Q: The target is a Roadblock/LAMTOR2 domain-containing protein from unclassified Euryarchaeota, possibly just one domain of it.

Target sequence: MDETLHRILNDLVAMPPVEGAMVLTSRGRILAACIPGGTDAKSLARECREVLDAGTETLAPDGSDLVRVDLRGTGGSTVVLRAGKDAILAVMTSTRTPESLSLELSRAAEAVRRAVR

Starting antibody Fv, numbered sequentially along each chain: VH: QVQLVQSGAEVKETGESLNISCKVSGNSSTNYGISWVRQMPGNGLEWMGRIYLEDSHTNYRPSFQGHVTISADKSTSTAYLQWRSLKASDTAMYYCAREEGIKFDEVGKPWTLAIWGQGTMVTVSS VL: EIVMTQSPLTLPVTPGAPASISCRSSQSLLVNANYNLLDWYLQKPGQSPQLLIYLASTRFSGVPDRFSGSGSGTDFTLKISRVEAEDVGVYYCMQSWKPYDFGQGTRLEIK

A model of the two together, with the target as the first chain:
Amino acid sequence: MDETLHRILNDLVAMPPVEGAMVLTSRGRILAACIPGGTDAKSLARECREVLDAGTETLAPDGSDLVRVDLRGTGGSTVVLRAGKDAILAVMTSTRTPESLSLELSRAAEAVRRAVR
Amino acid sequence: QVQLVQSGAEVKETGESLNISCKVSGNSSTNYGISWVRQMPGNGLEWMGRIYLEDSHTNYRPSFQGHVTISADKSTSTAYLQWRSLKASDTAMYYCAREEGIKFDEVGKPWTLAIWGQGTMVTVSS
Amino acid sequence: EIVMTQSPLTLPVTPGAPASISCRSSQSLLVNANYNLLDWYLQKPGQSPQLLIYLASTRFSGVPDRFSGSGSGTDFTLKISRVEAEDVGVYYCMQSWKPYDFGQGTRLEIK
């Protein structure tokens, strides 16, 4: 499992706009990370879980489940995806249009879902 | 224990196709990457790209994207480097190298190139 | 793509003397606060490259302790405390953060 998660993150980081990535448990504990040294990985993990939880609460009246949140800033984007029930994939990118990565991110989230279950 | 054995030296003419191979022995797992590294005569090392044998996912250095094809056959644990039409500038030594995992606590950082093949010399004449 | 710059490019050394090779990266190689993703390789004449150092300072199995690596972020150094004849070859640094980029090499020669 750990080797598989590390390969998934290595693949993501190899893509030029991807600056870092991590896999969390659904409760926000870090399972694997490839984060540039200036980033506080534990704070980022907590914030990613909180963003997903807040979004899930927003969708609760409709009966919908939140699957992905895109946080777009002037310096790039962070994409937070659910990877099944048990995991979260967070990806930091330099692109402000993270839609261009959607196929690769979906493939990675599916691979994480299979690895963590 | 793990060894990378490359196919033999090649002498070709411009415009010909070529497929060179790198066979991994001593390992039953396919969950690893194989990189190709070029060394032109008198020059340094240049990473070209890699492939994961498990799912054939590839990463290319942009300058090599579209100029070579990296592929694998996981049933034989063999990676390939292929040209459709060789140029004289393709004359070089080509190495394959396998990633070796580094164990960290929660760090997802991958592997170093610890295991190298013996090299395949490719000579392309006009 | 991370540019890796080595100096010197040629390093003549008297047998038994120390040697020092510098490597600089265009981006920080520090990952997860503690890990510098920088490797050192030696290519002896007529041979494949061989791994000497990974994670900037960790010697690979079987590498003599006269080889040591240091540095962090963007600046790294390989040192050989007492150069031996078998140390002749070309030394490369390589970043291992976004897959791989090599430095241009440092040719170590015996005077």
């Amino acid at each position: 499992m750990d080797e598989t998660l590390h390969r998934i993150l290595n693949d993501l980081v190899a893509m030029p706009p991807v600056e870092g990535a991590m896999v969390l448990t659904s409760r926000g504990r870090i399972l694997a990370a490839c984060i540039p040294g200036g980033t506080d990985a534990k704070s980022l993990a907590r914030e990613c879980r909180e963003v997903l939880d807040a979004g899930t609460e927003t969708l609760a009246p409709d009966g919908s489940d939140l699957v992905r949140v895109d946080l777009r800033g002037t310096g790039g984007s962070t994409v937070v995806l659910r990877a099944g029930k048990d995991a979260i994939l967070a990806v930091m990118t330099s692109t402000r249009t993270p839609e261009s990565l959607s196929l690769e991110l979906s493939r990675a989230a599916e691979a994480v879902r299979r690895a963590v279950r | 224990q793990v060894q990378l054995v490359q196919s033999g030296a090649e002498v070709k003419e411009t415009g010909e196709s070529l497929n060179i191979s790198c066979k991994v022995s001593g390992n039953s797992s396919t969950n690893y990457g194989i990189s190709w590294v070029r060394q032109m005569p008198g020059n340094g090392l240049e990473w070209m790209g890699r492939i994961y044998l498990e799912d054939s996912h590839t990463n290319y250095r942009p300058s090599f994207q579209g100029h070579v094809t990296i592929s694998a056959d996981k049933s034989t644990s063999t990676a390939y480097l292929q040209w459709r039409s060789l140029k004289a500038s393709d004359t070089a030594m080509y190495y394959c190298a396998r990633e070796e995992g580094i164990k960290f606590d929660e760090v997802g950082k991958p592997w170093t190139l610890a295991i190298w093949g013996q090299g395949t010399m490719v000579t392309v004449s006009s | 793509e991370i540019v890796m710059t080595q100096s010197p490019l040629t390093l003549p050394v008297t047998p038994g003397a120390p040697a020092s090779i510098s490597c600089r990266s265009s981006q920080s190689l520090l990952v997860n606060a503690n890990y510098n993703l920088l490797d050192w390789y030696l290519q002896k004449p007529g041979q494949s490259p061989q791994l000497l150092i990974y994670l900037a300072s960790t010697r690979f199995s079987g590498v003599p302790d006269r080889f040591s690596g240091s540095g962090s972020g963007t600046d790294f150094t390989l040192k050989i405390s007492r150069v031996e004849a078998e140390d002749v070859g070309v030394y490369y640094c390589m970043q291992s953060w976004k897959p791989y980029d090599f430095g241009q090499g440092t040719r170590l020669e015996i005077k």

A: All structures and outcomes here come from computation, and none from laboratory measurement.

Q: What does light-chain N32R, in CDR-L1, do?

A: The mutant is predicted to bind far worse. In the parent sequence, light-chain N32 rests against target A33 and hydrogen-bonds to the backbone of target A33 and I35, where a strand runs into a loop. With arginine, the complex cannot be modelled reliably. A long, charged side chain probably fits poorly where a short amide meets the target's backbone.

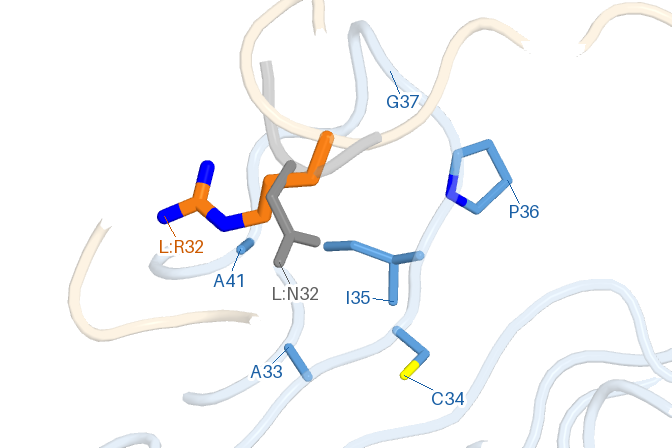
Light-chain N32R is shown near target A33, C34, I35, P36, G37 and A41, with the old side chain gray, the new one orange and target residues blue. In every panel, a dashed line is a polar contact in that particular model; a bond that most other predictions lack is treated as absent in the text.

Q: And light-chain N32D?

A: The predicted effect is again strongly negative, with no dependable placement of the antibody. Aspartate is almost the same size as asparagine, so bulk alone cannot explain both results. It lacks the amide's hydrogen-bond donor and would put a negative charge near backbone carbonyls, which suggests that the neutral amide matters.

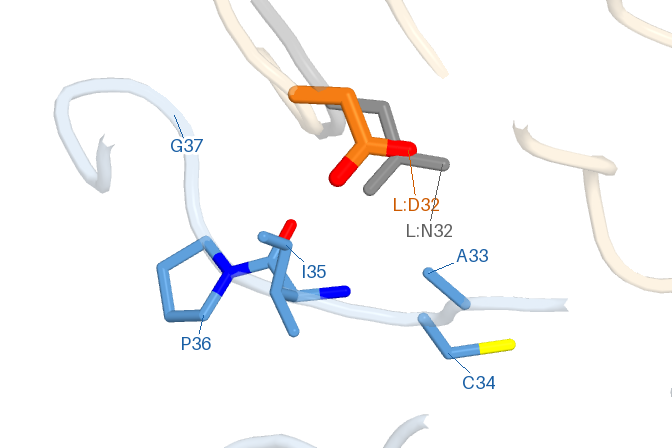
Light-chain N32D is shown with target A33, C34, I35, P36 and G37.

Q: What happens with heavy-chain Y52R, in CDR-H2?

A: This mutant is predicted to bind much worse. The tyrosine lies against R7 on the target's helix, and aromatic rings make good partners for arginine. The edit removes the ring and could set one positive charge against another, though the mutant's structure is too uncertain to confirm this.

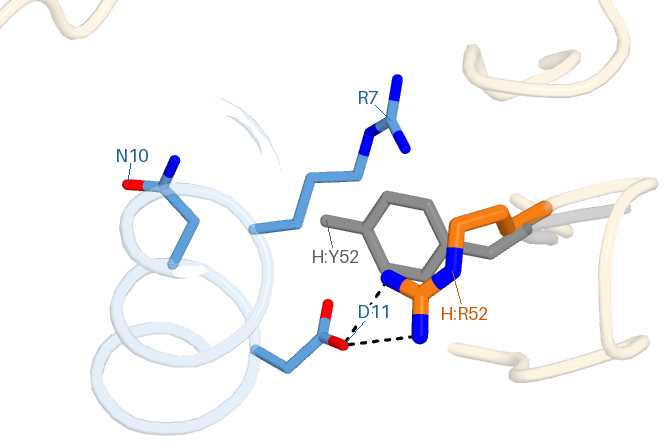
Heavy-chain Y52R is shown with target R7, N10 and D11.

Q: How does light-chain A33Q, in CDR-L1, fare?

A: The predicted effect is neutral, so the parent sequence stays. The alanine only grazes target G37. Glutamine also reaches target T39, D40 and A41, but just as lightly. This position seems to lie at the rim, where a longer side chain fits without adding a firm contact.

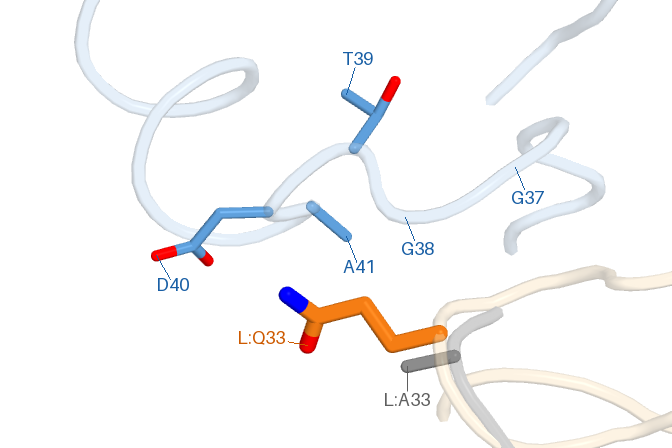
Light-chain A33Q is shown with target G37, G38, T39, D40 and A41.

Q: What about heavy-chain W111A, in CDR-H3?

A: It is predicted to bind far worse. The tryptophan covers target R7 and N10, while alanine makes no lasting contact. Hydrogen bonds from heavy-chain R50 to target N10 and from light-chain K98 to the target V13 backbone also vanish.

Heavy-chain D55 gains a salt bridge with target R7, heavy-chain V107 meets target A33, and light-chain A33 forms a backbone hydrogen bond with target G37. These apparently cannot replace a broad ring lying on the helix.

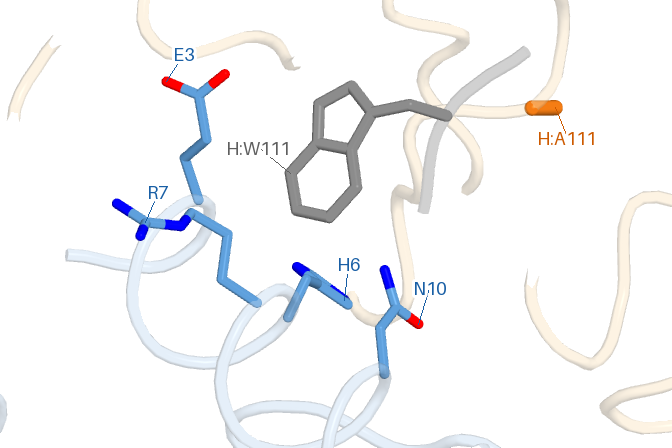
Heavy-chain W111A is shown with target E3, H6, R7 and N10.

Q: What is the effect of light-chain N32G?

A: The predicted effect is negative, though milder than with arginine or aspartate. Glycine keeps the backbone-to-backbone hydrogen bond with target I35 but loses everything the asparagine side chain supplied. New contacts from heavy-chain Y52 to target D11, heavy-chain D55 to target R7 and light-chain W97 to target I35 do not make up for it. Losing the amide seems costly, and putting a charge in its place more so.

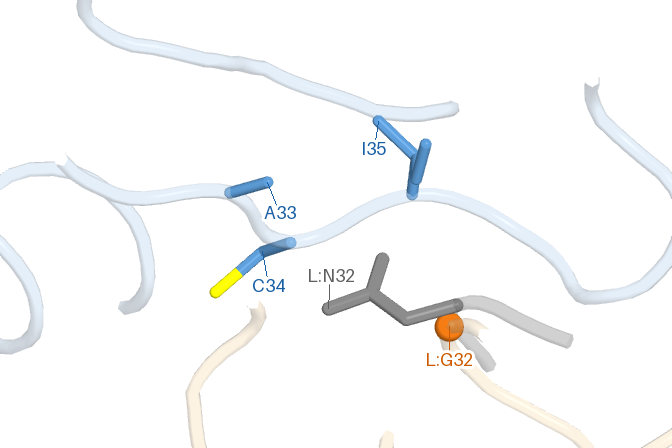
Light-chain N32G is shown with target A33, C34 and I35.

Q: How does heavy-chain N31S, in CDR-H1, compare?

A: The mutant is predicted to bind worse. The asparagine's backbone hydrogen-bonds to target R7, whereas serine bonds to target E3 instead, and light-chain K98 loses its bond to the target V13 backbone. Serine has the same backbone atoms to offer, so the loss may reflect a small shift in how the loop sits.

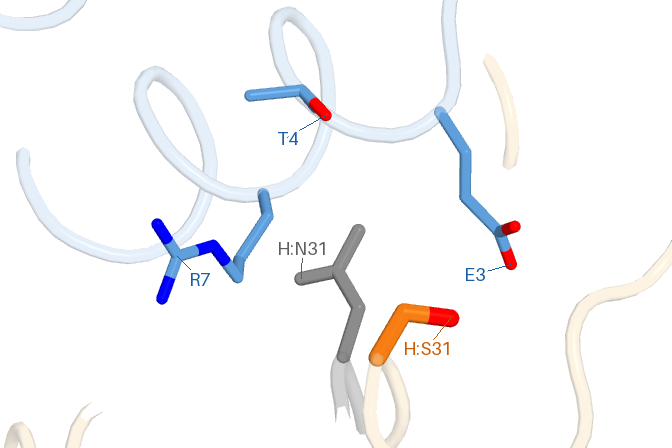
Heavy-chain N31S is shown with target E3, T4 and R7.

Q: What comes of heavy-chain H57Y, in CDR-H2?

A: The predicted effect is strongly negative. The histidine both touches target D11 and hydrogen-bonds to it, while the tyrosine mutant yields no trustworthy complex. Tyrosine is also aromatic and can donate a hydrogen bond, but it is longer, and its hydroxyl may overshoot a carboxylate that histidine reaches comfortably.

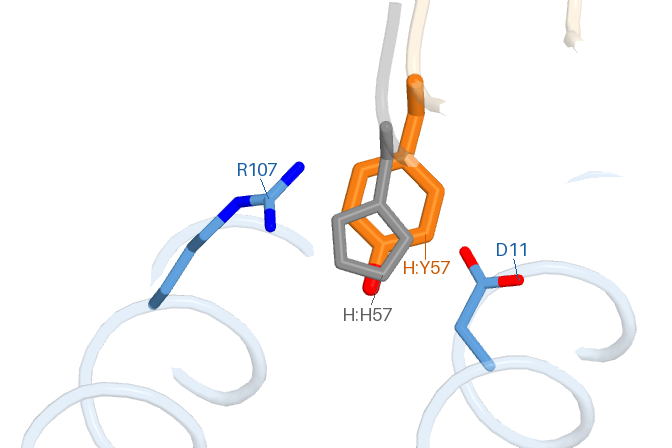
Heavy-chain H57Y is shown with target D11 and R107.

Q: And heavy-chain G108A, in CDR-H3?

A: This one is predicted to bind worse. The glycine forms a backbone hydrogen bond with A33 on the target's strand. Alanine loses that bond and only brushes target H6 and A33, while heavy-chain R50 lets go of target N10. The loop may need glycine's small size or its freedom of backbone angles to lie against the strand.

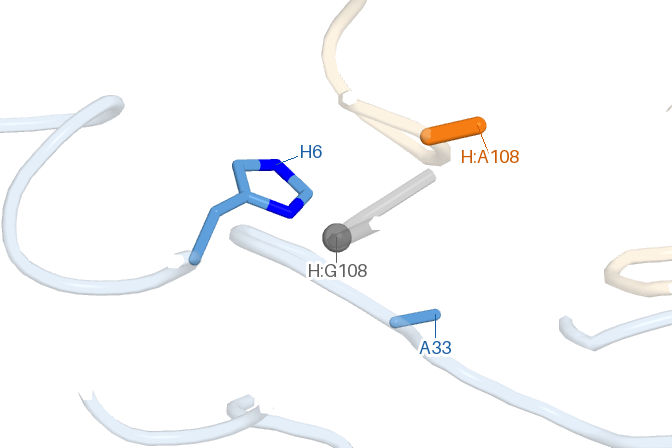
Heavy-chain G108A is shown with target H6 and A33, with the old binder laid onto the new pose.

Q: What does heavy-chain Y52Q do?

A: It is predicted to bind far worse, and as with arginine here, no credible complex emerges. Glutamine is uncharged, so repulsion from target R7 cannot be the common cause. Both edits remove the aromatic ring that lies against R7, making that the likelier explanation.

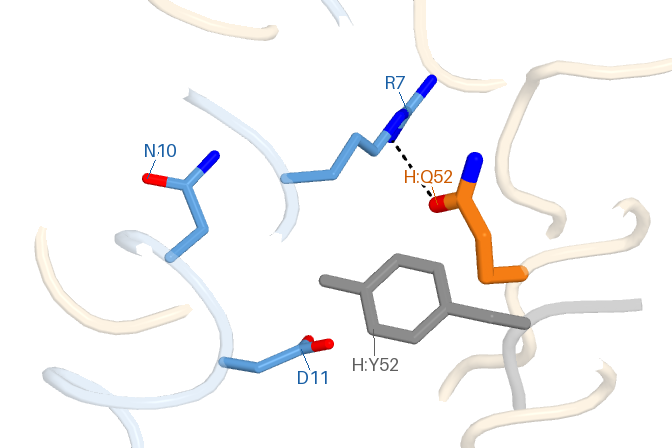
Heavy-chain Y52Q is shown with target R7, N10 and D11.

Q: What happens with heavy-chain E99S, in CDR-H3?

A: Predicted binding is essentially unchanged, and the edit is not kept. The glutamate forms a salt bridge with target R7, while serine has no stable contact with the target. Heavy-chain D55 pairs with R7 in the mutant, however, so one acid may be standing in for the other.

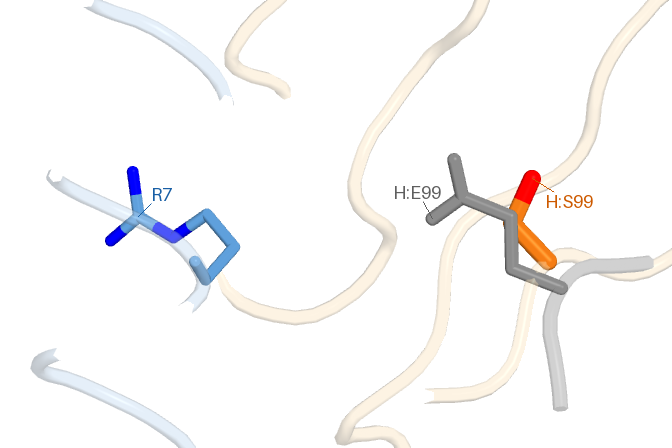
Heavy-chain E99S is shown with target R7.

Q: How about heavy-chain R50K, in CDR-H2?

A: The predicted effect is negative. Arginine hydrogen-bonds to target N10, but lysine holds no consistent contact. Heavy-chain W111 also comes away from target R7, and light-chain K98 loses its bond to the target V13 backbone, although heavy-chain D55 gains a salt bridge with R7. Since the charge is preserved, arginine's reach and its flat group of hydrogen-bond donors are probably what count.

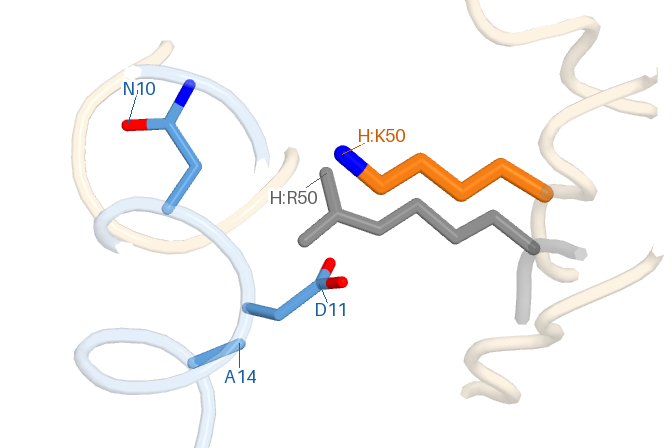
Heavy-chain R50K is shown with target N10, D11 and A14.

Q: What is the effect of heavy-chain P110I, in CDR-H3?

A: The mutant is predicted to bind better and becomes the parent sequence. Contacts at this position do not explain it, since proline only skims target N10 and isoleucine makes no persistent contact.

Nearby, heavy-chain K103 gains a salt bridge with target D2, and heavy-chain V107 settles against target L31 and A32. Light-chain N32 stops leaning on target A33, and light-chain K98 loses its bond to the target V13 backbone. Removing proline's rigid ring may let CDR-H3 fit the strand more closely.

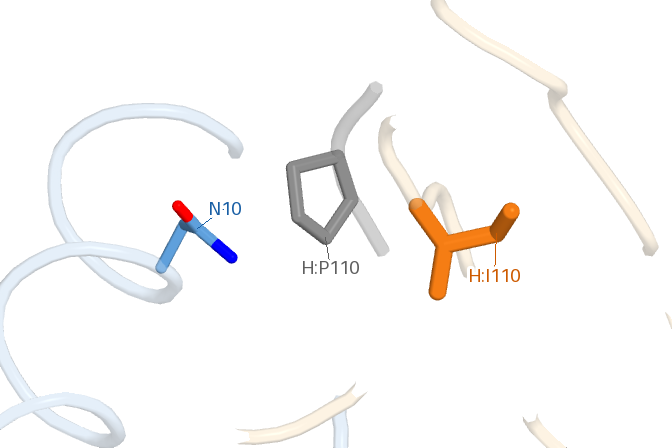
Heavy-chain P110I is shown with target N10.

Q: With heavy-chain P110I in place, what does light-chain P99F, in CDR-L3, do?

A: The predicted effect is positive, and this edit is carried forward too. Proline touches target A14, while phenylalanine spans both A14 and N10, a helical turn away. Heavy-chain N59 also gains a hydrogen bond to target D11. The larger ring probably helps by covering more of the helix, where the small side chain of A14 leaves room.

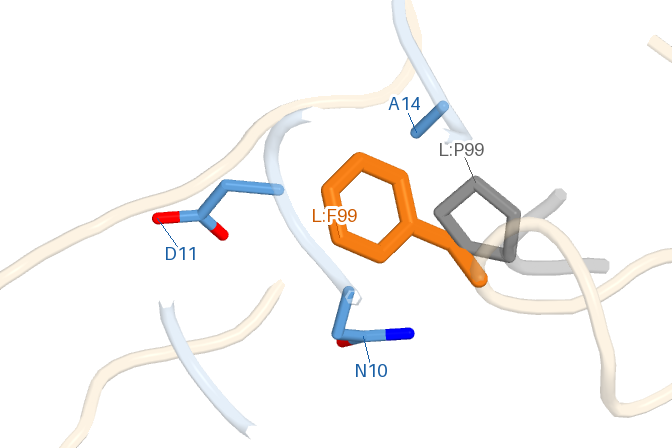
Light-chain P99F is shown with target N10, D11 and A14.

Q: On the parent sequence carrying both edits, how does light-chain W97R, in CDR-L3, fare?

A: It is predicted to bind better and is kept. Tryptophan lies against target C34 and P36. Arginine gives up those contacts for a salt bridge with target E19 and a hydrogen bond to that residue's backbone. Next door, light-chain K98 regains its bond to the target V13 backbone, adds one to the target M15 backbone and presses against target A14. Pairing with the acid and seating the neighbouring lysine appear to outweigh the lost hydrophobic contact.

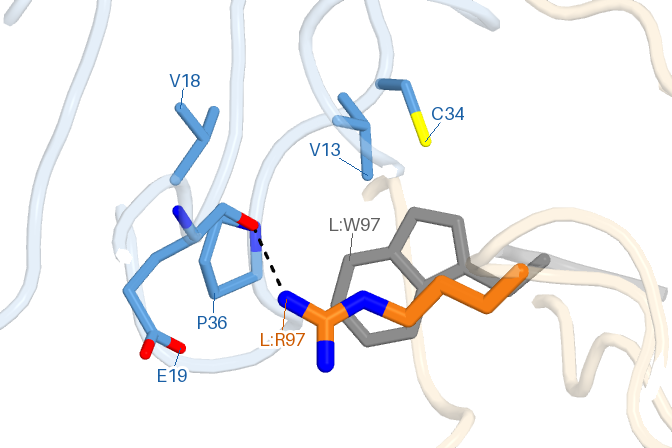
Light-chain W97R is shown with target V13, V18, E19, C34 and P36.

Q: Which design is best overall?

A: The one with heavy-chain P110I + light-chain P99F + light-chain W97R. It is predicted to bind far better than the starting antibody, and its interface is modelled with confidence.

Final sequence: VH: QVQLVQSGAEVKETGESLNISCKVSGNSSTNYGISWVRQMPGNGLEWMGRIYLEDSHTNYRPSFQGHVTISADKSTSTAYLQWRSLKASDTAMYYCAREEGIKFDEVGKIWTLAIWGQGTMVTVSS VL: EIVMTQSPLTLPVTPGAPASISCRSSQSLLVNANYNLLDWYLQKPGQSPQLLIYLASTRFSGVPDRFSGSGSGTDFTLKISRVEAEDVGVYYCMQSRKFYDFGQGTRLEIK

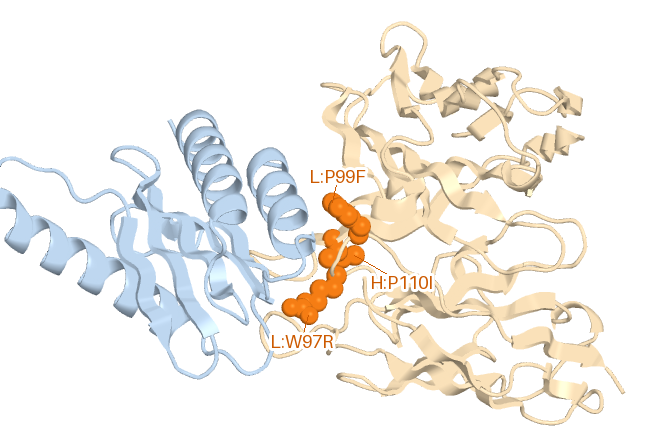
The whole final complex is shown with the target pale blue, the binder pale orange and the side chains that differ from the start as orange spheres.

Q: What does this target want from a binder?

A: On the target's helix, the predictions favor aromatic cover: heavy-chain Y52 against R7, heavy-chain W111 across E3, H6, R7 and N10, and light-chain F99 over N10, D11 and A14. They also favor donors of the right shape, with heavy-chain R50 bonding to target N10 and D11, and heavy-chain H57 and N59 to D11. Heavy-chain E99 pairs with target R7 but looks replaceable.

Along the target's strands and loops, backbone hydrogen bonds carry much of the interface. The predictions favor a neutral amide at light-chain 32 for target A33 and I35, and arginine at light-chain 97 for target E19, beside light-chain K98, which bonds to the backbone of target V13, M15 and V18. In CDR-H3 they favor glycine at heavy-chain 108 and isoleucine over proline at 110, with heavy-chain V107 lying along target I30 to A33.

They disfavor removing the rings at heavy-chain 52 and 111, charging or stripping the side chain at light-chain 32, and enlarging heavy-chain 57 or 108. Even conservative swaps, such as heavy-chain R50K and N31S, are predicted to weaken binding.